# Side chain by side chain: a minibinder for a DUF6916 protein

The target is a DUF6916 family protein from Undibacterium.

Target sequence: MTFTAAQFLPHVGSQFSIPFGDGLSLTLTLDDVKDSTTASSPHHFFSLNFSSNASTALPQGIYALQHASLATQEIFLVPFSKTERGVSYSATFSVEK

Starting binder sequence: SKYKFIEKYLDDYDEGVYFLTEFLMKYGDLSEEEIIEAGVRFILILIIGPEKRKEVEKLLKNLPEEELEEIKEFVREIMEEIRNQ

Modelled complex:
Amino acid sequence: MTFTAAQFLPHVGSQFSIPFGDGLSLTLTLDDVKDSTTASSPHHFFSLNFSSNASTALPQGIYALQHASLATQEIFLVPFSKTERGVSYSATFSVEK
Amino acid sequence: SKYKFIEKYLDDYDEGVYFLTEFLMKYGDLSEEEIIEAGVRFILILIIGPEKRKEVEKLLKNLPEEELEEIKEFVREIMEEIRNQ
Repeated sequence: MTFTAAQFLPHVGSQFSIPFGDGLSLTLTLDDVKDSTTASSPHHFFSLNFSSNASTALPQGIYALQHASLATQEIFLVPFSKTERGVSYSATFSVEK
Repeated sequence: SKYKFIEKYLDDYDEGVYFLTEFLMKYGDLSEEEIIEAGVRFILILIIGPEKRKEVEKLLKNLPEEELEEIKEFVREIMEEIRNQ
């Protein structure tokens, strides 16, 4: 199954989780979806912006993104903003059409 | 071109520049080193394809230094383009 930006749009505002070993997981809220796919590209290209209230920031890396309504997908997750209120992350998809 | 590795393995150079630019524009709070690390991984994911993205850390660990430095310089050049806008 090929994921697209449109498949994530209904889930803006909902919670996702990322397990990172040893029984821990991070809860993320999906804040925004940006679709940069070009018409001529053989790939869907889009990014997801997440936020977390946790004080601990995950390092950039590949993680399993989980949601009750979507198949689990491995994503490249990057923290891009850290404040007293939490951490913002970007996840990027480049998948064949 | 001075980016021989990237041009050889990246299917569409101009698309790669566009996507890397969009990717890097978010990094206001990261150090330059952290931004370069993210950009390198992003480029490698574009090269190896989405089905192999979980292998990117192994690829990076085994990448010859010359090719790694080429990718870093490519990322750095795009960062400078963003800063000059």

All structures and binding outcomes here are computed predictions, not measurements.

## Candidate 1

Changing the binder's Asp29 to Leu and Glu34 to Arg gives a poorer predicted binder than the starting design, which is retained. Asp29, in a loop, originally hydrogen-bonds to target Ser81, while the backbone of Glu34, in helix 3, bonds to target Gln60. The altered binder cannot be placed reliably, and neither substitution can be blamed individually.

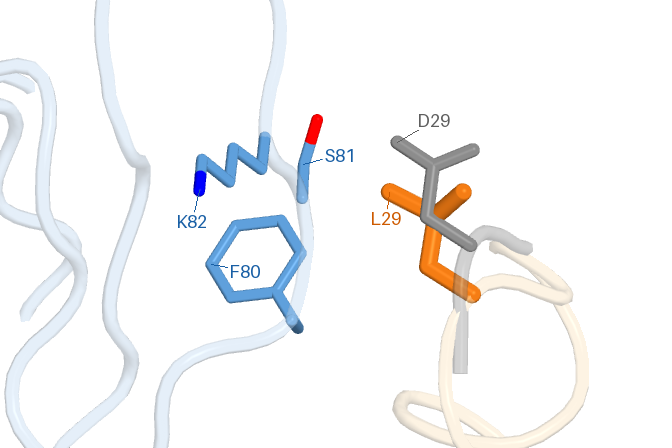
Asp29 to Leu, with the old side chain in gray, the new one in orange, and target Phe80, Ser81 and Lys82 in blue. Here and below, any dashes link polar atoms that lie close in one sampled model; the text goes by what most predictions agree on, which may be fewer bonds.

## Candidate 2

With Phe42 to Asp in the binder's helix 3, predicted affinity decreases sharply. The phenylalanine rests against target Thr92, whereas the aspartate version finds no dependable binding position. Burying a charge in place of a nonpolar ring is probably costly, and Phe42 stays.

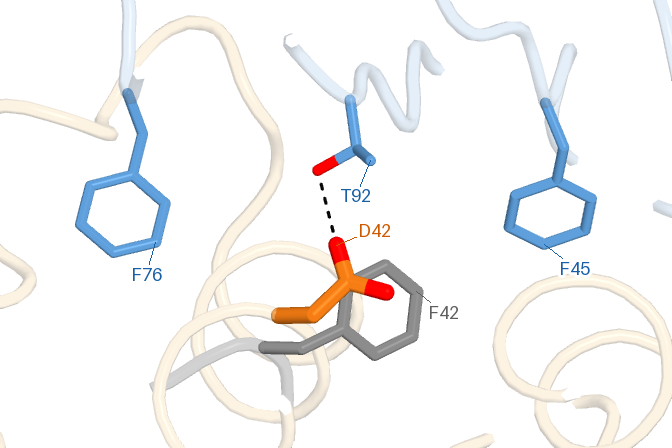
Phe42 to Asp, with target Phe45, Phe76 and Thr92.

## Candidate 3

Phe19 to Trp, in helix 2, is predicted to be harmless but offers no advantage and is not kept. Both rings lie against target Phe45, and the larger one also reaches target Ser36. Binder Arg53 gains contact with target Ile62 and Ile75 too, so extra contacts need not mean a better design.

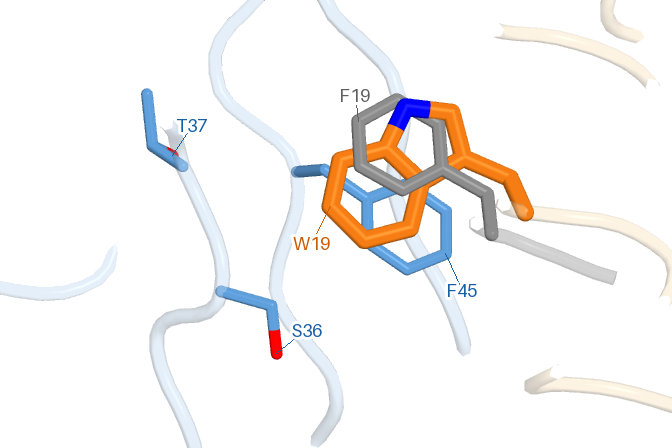
Phe19 to Trp, with target Ser36, Thr37 and Phe45.

## Candidate 4

Predicted affinity is essentially unchanged by Glu37 to Gln in helix 3, so Glu37 remains. Either side chain only grazes target Gln60, suggesting that the charge matters little here.

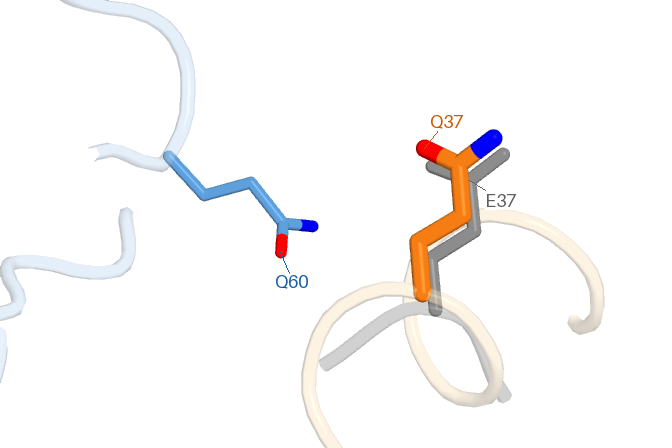
Glu37 to Gln, with target Gln60.

## Candidate 5

Glu22 to Ala in helix 2, together with Glu37 to Asp, has a strongly negative predicted effect, and both are discarded. Alanine cannot form the salt bridge that Glu22 makes with target Lys34, and no trustworthy complex emerges. That loss is a plausible cause, since binder position 37 is peripheral, but neither substitution is tested alone.

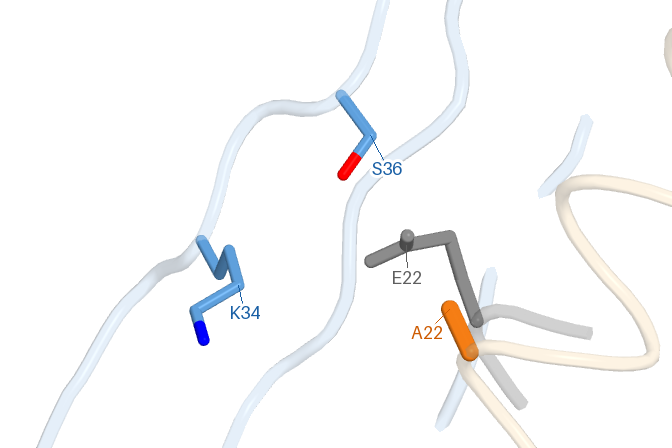
Glu22 to Ala, with target Lys34 and Ser36.

## Candidate 6

Tyr27 to Leu, in the loop after helix 2, makes a better predicted binder and becomes the best design so far. Tyrosine sits against target Val78 and Phe80, which leucine only brushes. Meanwhile, binder Glu22 gains contact with target Phe45, and binder Arg53 with target Ile75. The smaller nonpolar side chain may let the rest of the binder settle more comfortably.

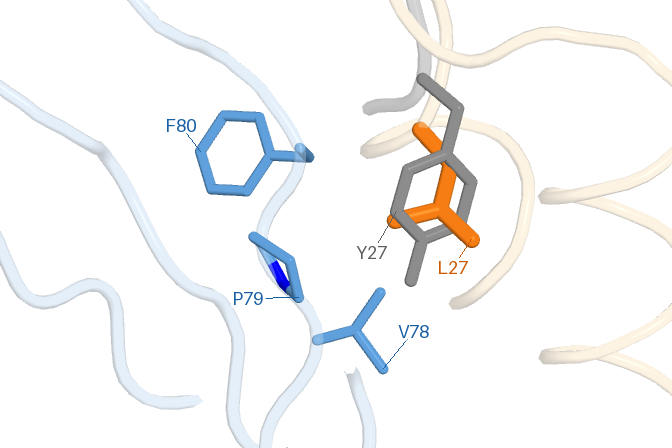
Tyr27 to Leu, with target Val78, Pro79 and Phe80.

## Candidate 7

Combining Phe19 to His with Asp29 to Ile is predicted to be very harmful, and the pair is dropped. Beforehand, Phe19 meets target Phe45 and Asp29 hydrogen-bonds to target Ser81. Afterward, the binder's placement is too uncertain to assign contacts, and this result alone cannot separate the two substitutions.

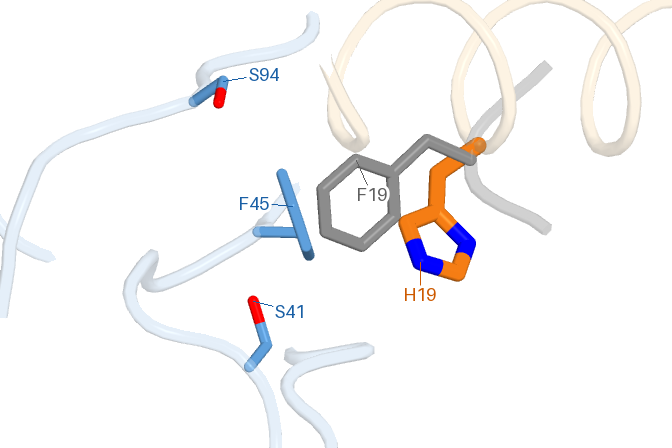
Phe19 to His, with target Ser41, Phe45 and Ser94.

## Candidate 8

Asp29 to Ile by itself yields a far poorer predicted binder, so Asp29 stays. Isoleucine's side chain cannot replace the hydrogen bond to target Ser81, and again there is no reliable complex. This substitution is enough to account for the previous result, perhaps because the loop needs a small polar residue here.

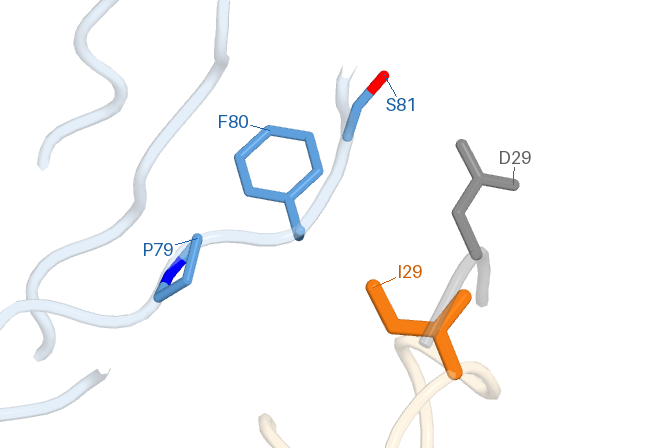
Asp29 to Ile, with target Pro79, Phe80 and Ser81.

## Candidate 9

On its own, Phe19 to His has a neutral predicted effect and is not adopted here. Histidine preserves the contact with target Phe45 and adds target Ser36, as tryptophan does, so several kinds of ring seem acceptable. Elsewhere, binder Lys26 gains a hydrogen bond to target Ser90, while binder Glu22 and Phe23 lose touch with target Phe45 and Phe76, respectively.

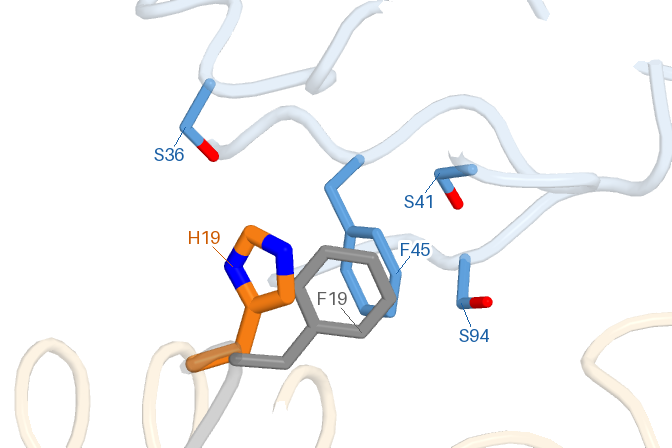
Phe19 to His, with target Ser36, Ser41, Phe45 and Ser94.

## Candidate 10

Gly28 to Thr causes a large decrease in predicted affinity and is rejected. This loop glycine has no consistent contact with the target, yet the threonine version cannot be positioned with confidence. Contacts do not explain the loss, but the loop may need a backbone shape that glycine adopts more easily than other residues.

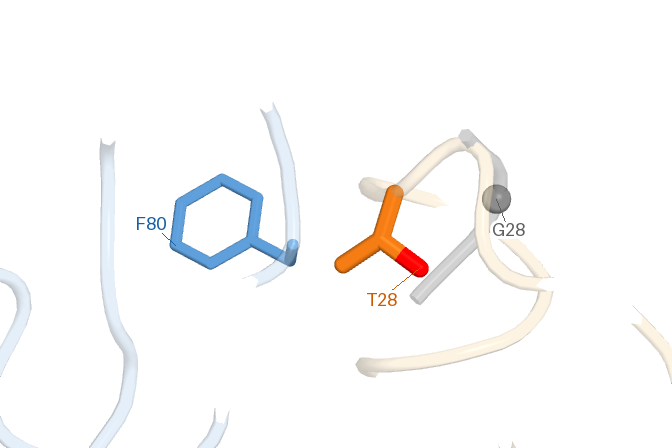
Gly28 to Thr, with target Phe80.

## Candidate 11

Asp11 to Lys, paired with Phe19 to His, increases predicted affinity, and both enter the best design so far. His19 keeps the contact with target Phe45 and adds Ser36, while neither residue at loop position 11 steadily touches the target. The binder shifts: its Glu15 trades a hydrogen bond with target Ser41 for one with Thr38, and its Leu20 meets target Thr92.

Since His19 alone is neutral, Lys11 appears to matter, by itself or in combination. The charge reversal might act at a distance, but no direct contact explains it.

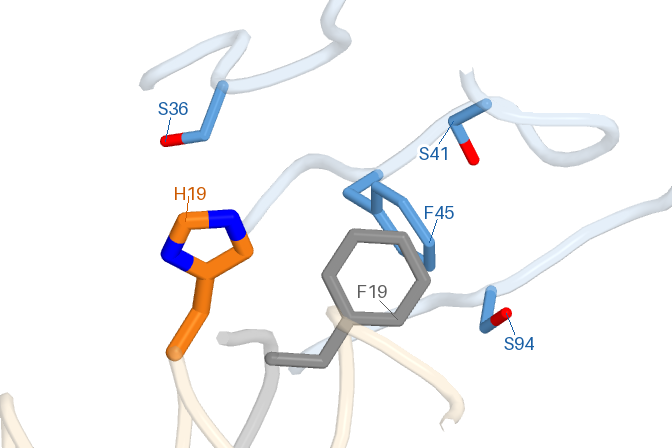
Phe19 to His, with target Ser36, Ser41, Phe45 and Ser94.

## Candidate 12

The predicted effect of Asp29 to Arg with Lys54 to Leu is strongly negative, and neither is kept. In the best design so far, Asp29 makes a backbone-to-backbone hydrogen bond with target Phe80 and also bonds to the backbone of target Lys82. Arginine merely skims target Phe80 and Ser81, and the binder moves. Leu54, in helix 4, touches target Glu74 just as lysine does, so suspicion falls on position 29, without proof.

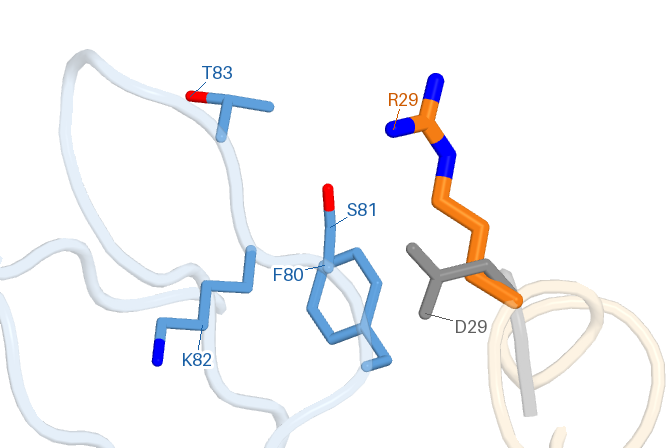
Asp29 to Arg, with target Phe80, Ser81, Lys82 and Thr83.

## Candidate 13

Arg53 to Ile, in helix 4, is predicted to be helpful and is carried forward. Isoleucine gives up arginine's hydrogen bond to the backbone of target Glu74 but still nestles against target Ile62, Glu74 and Ile75. Binder Ala38 also gains contact with target Phe76. A compact hydrophobic side chain probably suits the two target isoleucines better than a long, charged one.

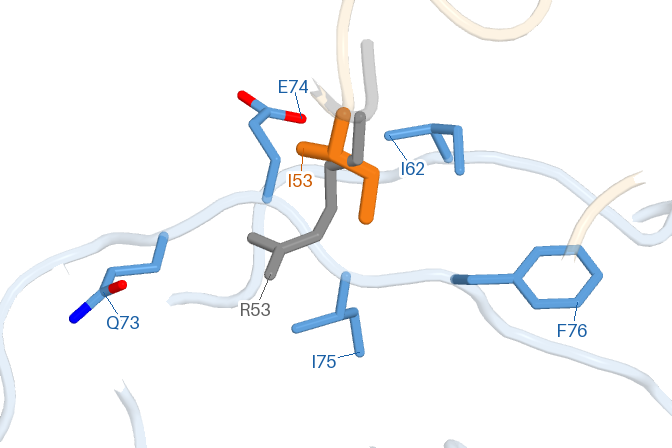
Arg53 to Ile, with target Ile62, Glu74, Ile75 and Phe76.

## Candidate 14

Glu15 to His in helix 2, plus Gly28 to Phe, produces a much poorer predicted binder, which is set aside. Glu15 hydrogen-bonds to target Thr38 and leans on target Phe45, whereas histidine hardly reaches either. Phe28 makes fuller contact with target Phe80 than glycine does, but binder Asp29 loses its backbone bond to that residue. A distorted loop would fit the Gly28 to Thr result, although His15 may contribute.

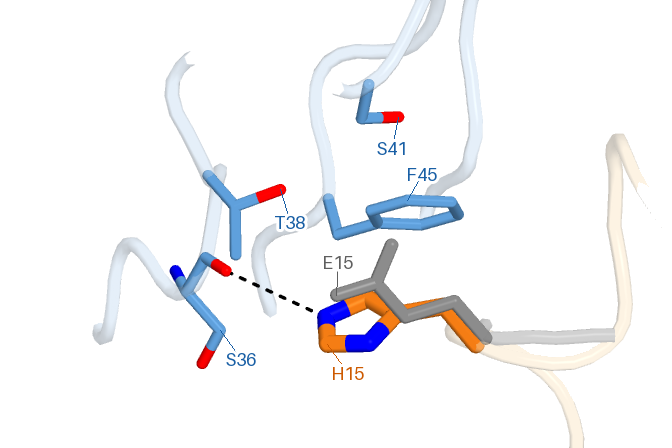
Glu15 to His, with target Ser36, Thr38, Ser41 and Phe45.

## Candidate 15

After Asp29 to Val, predicted affinity decreases steeply, so aspartate is retained. Valine lies against target Phe80 but forfeits the hydrogen bonds to the backbone of target Phe80 and Lys82. Binder Phe23, Leu24 and Phe42 also lose contact with target Phe80, Val78 and Phe76, respectively. The loop's polar bonds seem to hold the wider hydrophobic interface in register.

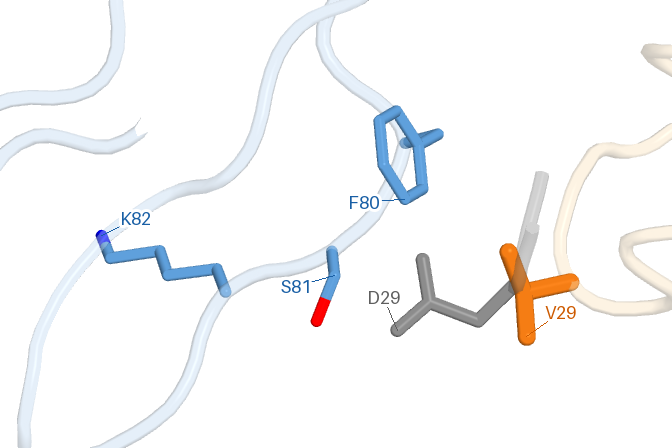
Asp29 to Val, with target Phe80, Ser81 and Lys82.

## Candidate 16

Glu15 to Pro is predicted to be harmless, but brings no gain and is not kept. Proline maintains contact with target Phe45 without the hydrogen bond to target Thr38, suggesting that this bond is dispensable. Although proline often disrupts helices, this position appears to tolerate it.

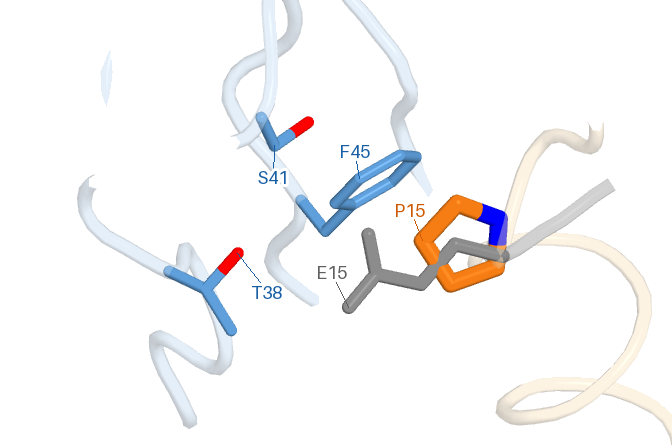
Glu15 to Pro, with target Thr38, Ser41 and Phe45.

## Candidate 17

Ile53 to Asn has a negative predicted effect, and Ile53 stays. Asparagine still touches target Ile62 and restores the hydrogen bond to the backbone of target Glu74, but loses the close fit against target Glu74 and Ile75. Both arginine and asparagine make that bond and both trail isoleucine, so nonpolar packing seems more valuable here.

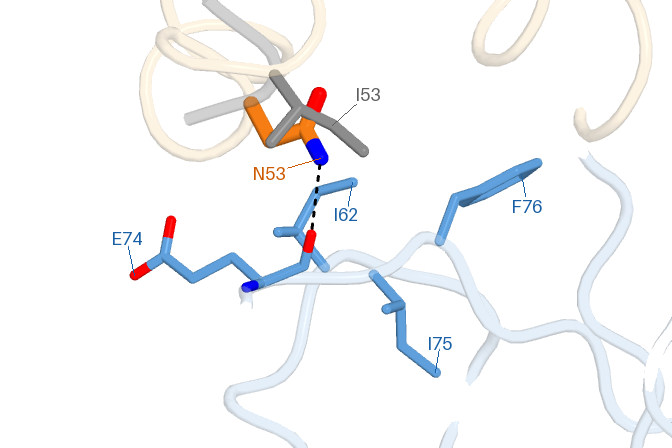
Ile53 to Asn, with target Ile62, Glu74, Ile75 and Phe76.

## Candidate 18

With Tyr18 to Lys in helix 2, predicted affinity increases, and the substitution is kept. Neither side chain has a lasting target contact, so the benefit is probably indirect. The binder shifts, letting its Lys11 form a salt bridge with target Glu96 and its Asp12 hydrogen-bond to target His43. These gains may outweigh the approach of Asp12 to the like-charged Glu96 and the loss of some contacts with target Thr38, Phe80 and Thr92.

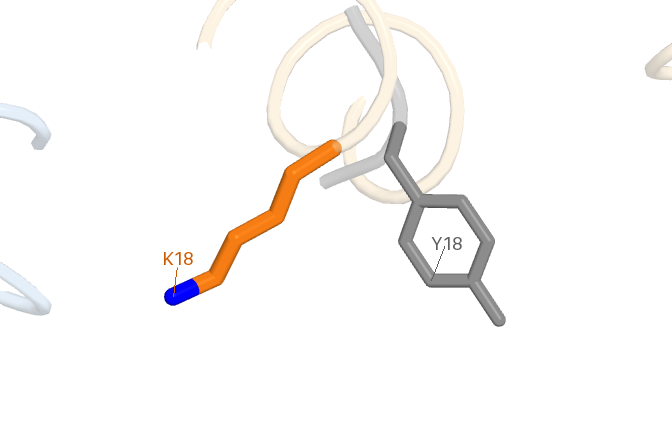
Tyr18 to Lys, with no target residue near enough to be drawn.

## The final design and what the target wants

The best design overall is candidate 18: SKYKFIEKYLKDYDEGVKHLTEFLMKLGDLSEEEIIEAGVRFILILIIGPEKIKEVEKLLKNLPEEELEEIKEFVREIMEEIRNQ

It carries Asp11 to Lys, Tyr18 to Lys, Phe19 to His, Tyr27 to Leu and Arg53 to Ile. It is a far better predicted binder than the starting design, with a confidently modelled interface.

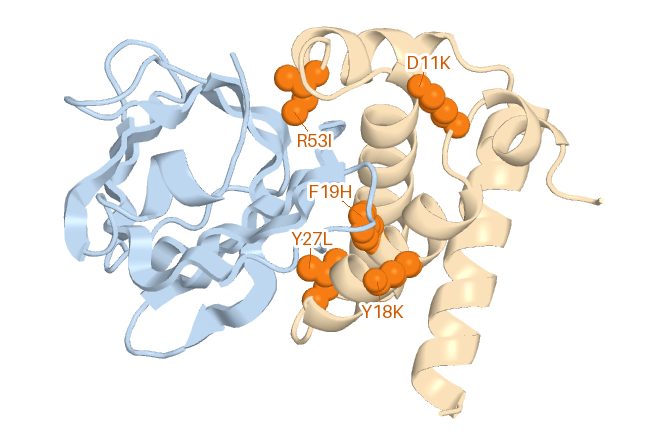
The final complex, with the target in pale blue, the binder in pale orange, and side chains that differ from the start as orange spheres.

The predictions favor nonpolar coverage of the target's strands. Binder Phe23, Leu27, Ala38, Phe42 and Ile45 together cover target Phe76, Val78 and Thr92, while binder Ile53 fits against target Ile62 and Ile75. Leucine is preferred to tyrosine at position 27, and isoleucine to arginine or asparagine at 53. At binder position 19, each ring tried sits acceptably against target Phe45.

Polar contacts surround this core in the final model: binder Lys11 pairs with target Glu96, binder Asp12 with target His43, and binder Lys26 with target Ser47 and Thr92. Lysine is also favored over tyrosine at binder position 18, despite making no steady contact.

In the binder, the predictions favor keeping Gly28 and Asp29 and, less certainly, Glu22. They argue against aspartate at 42, polar residues at 53, and trading the small loop residues at 28 and 29 for branched or bulky ones.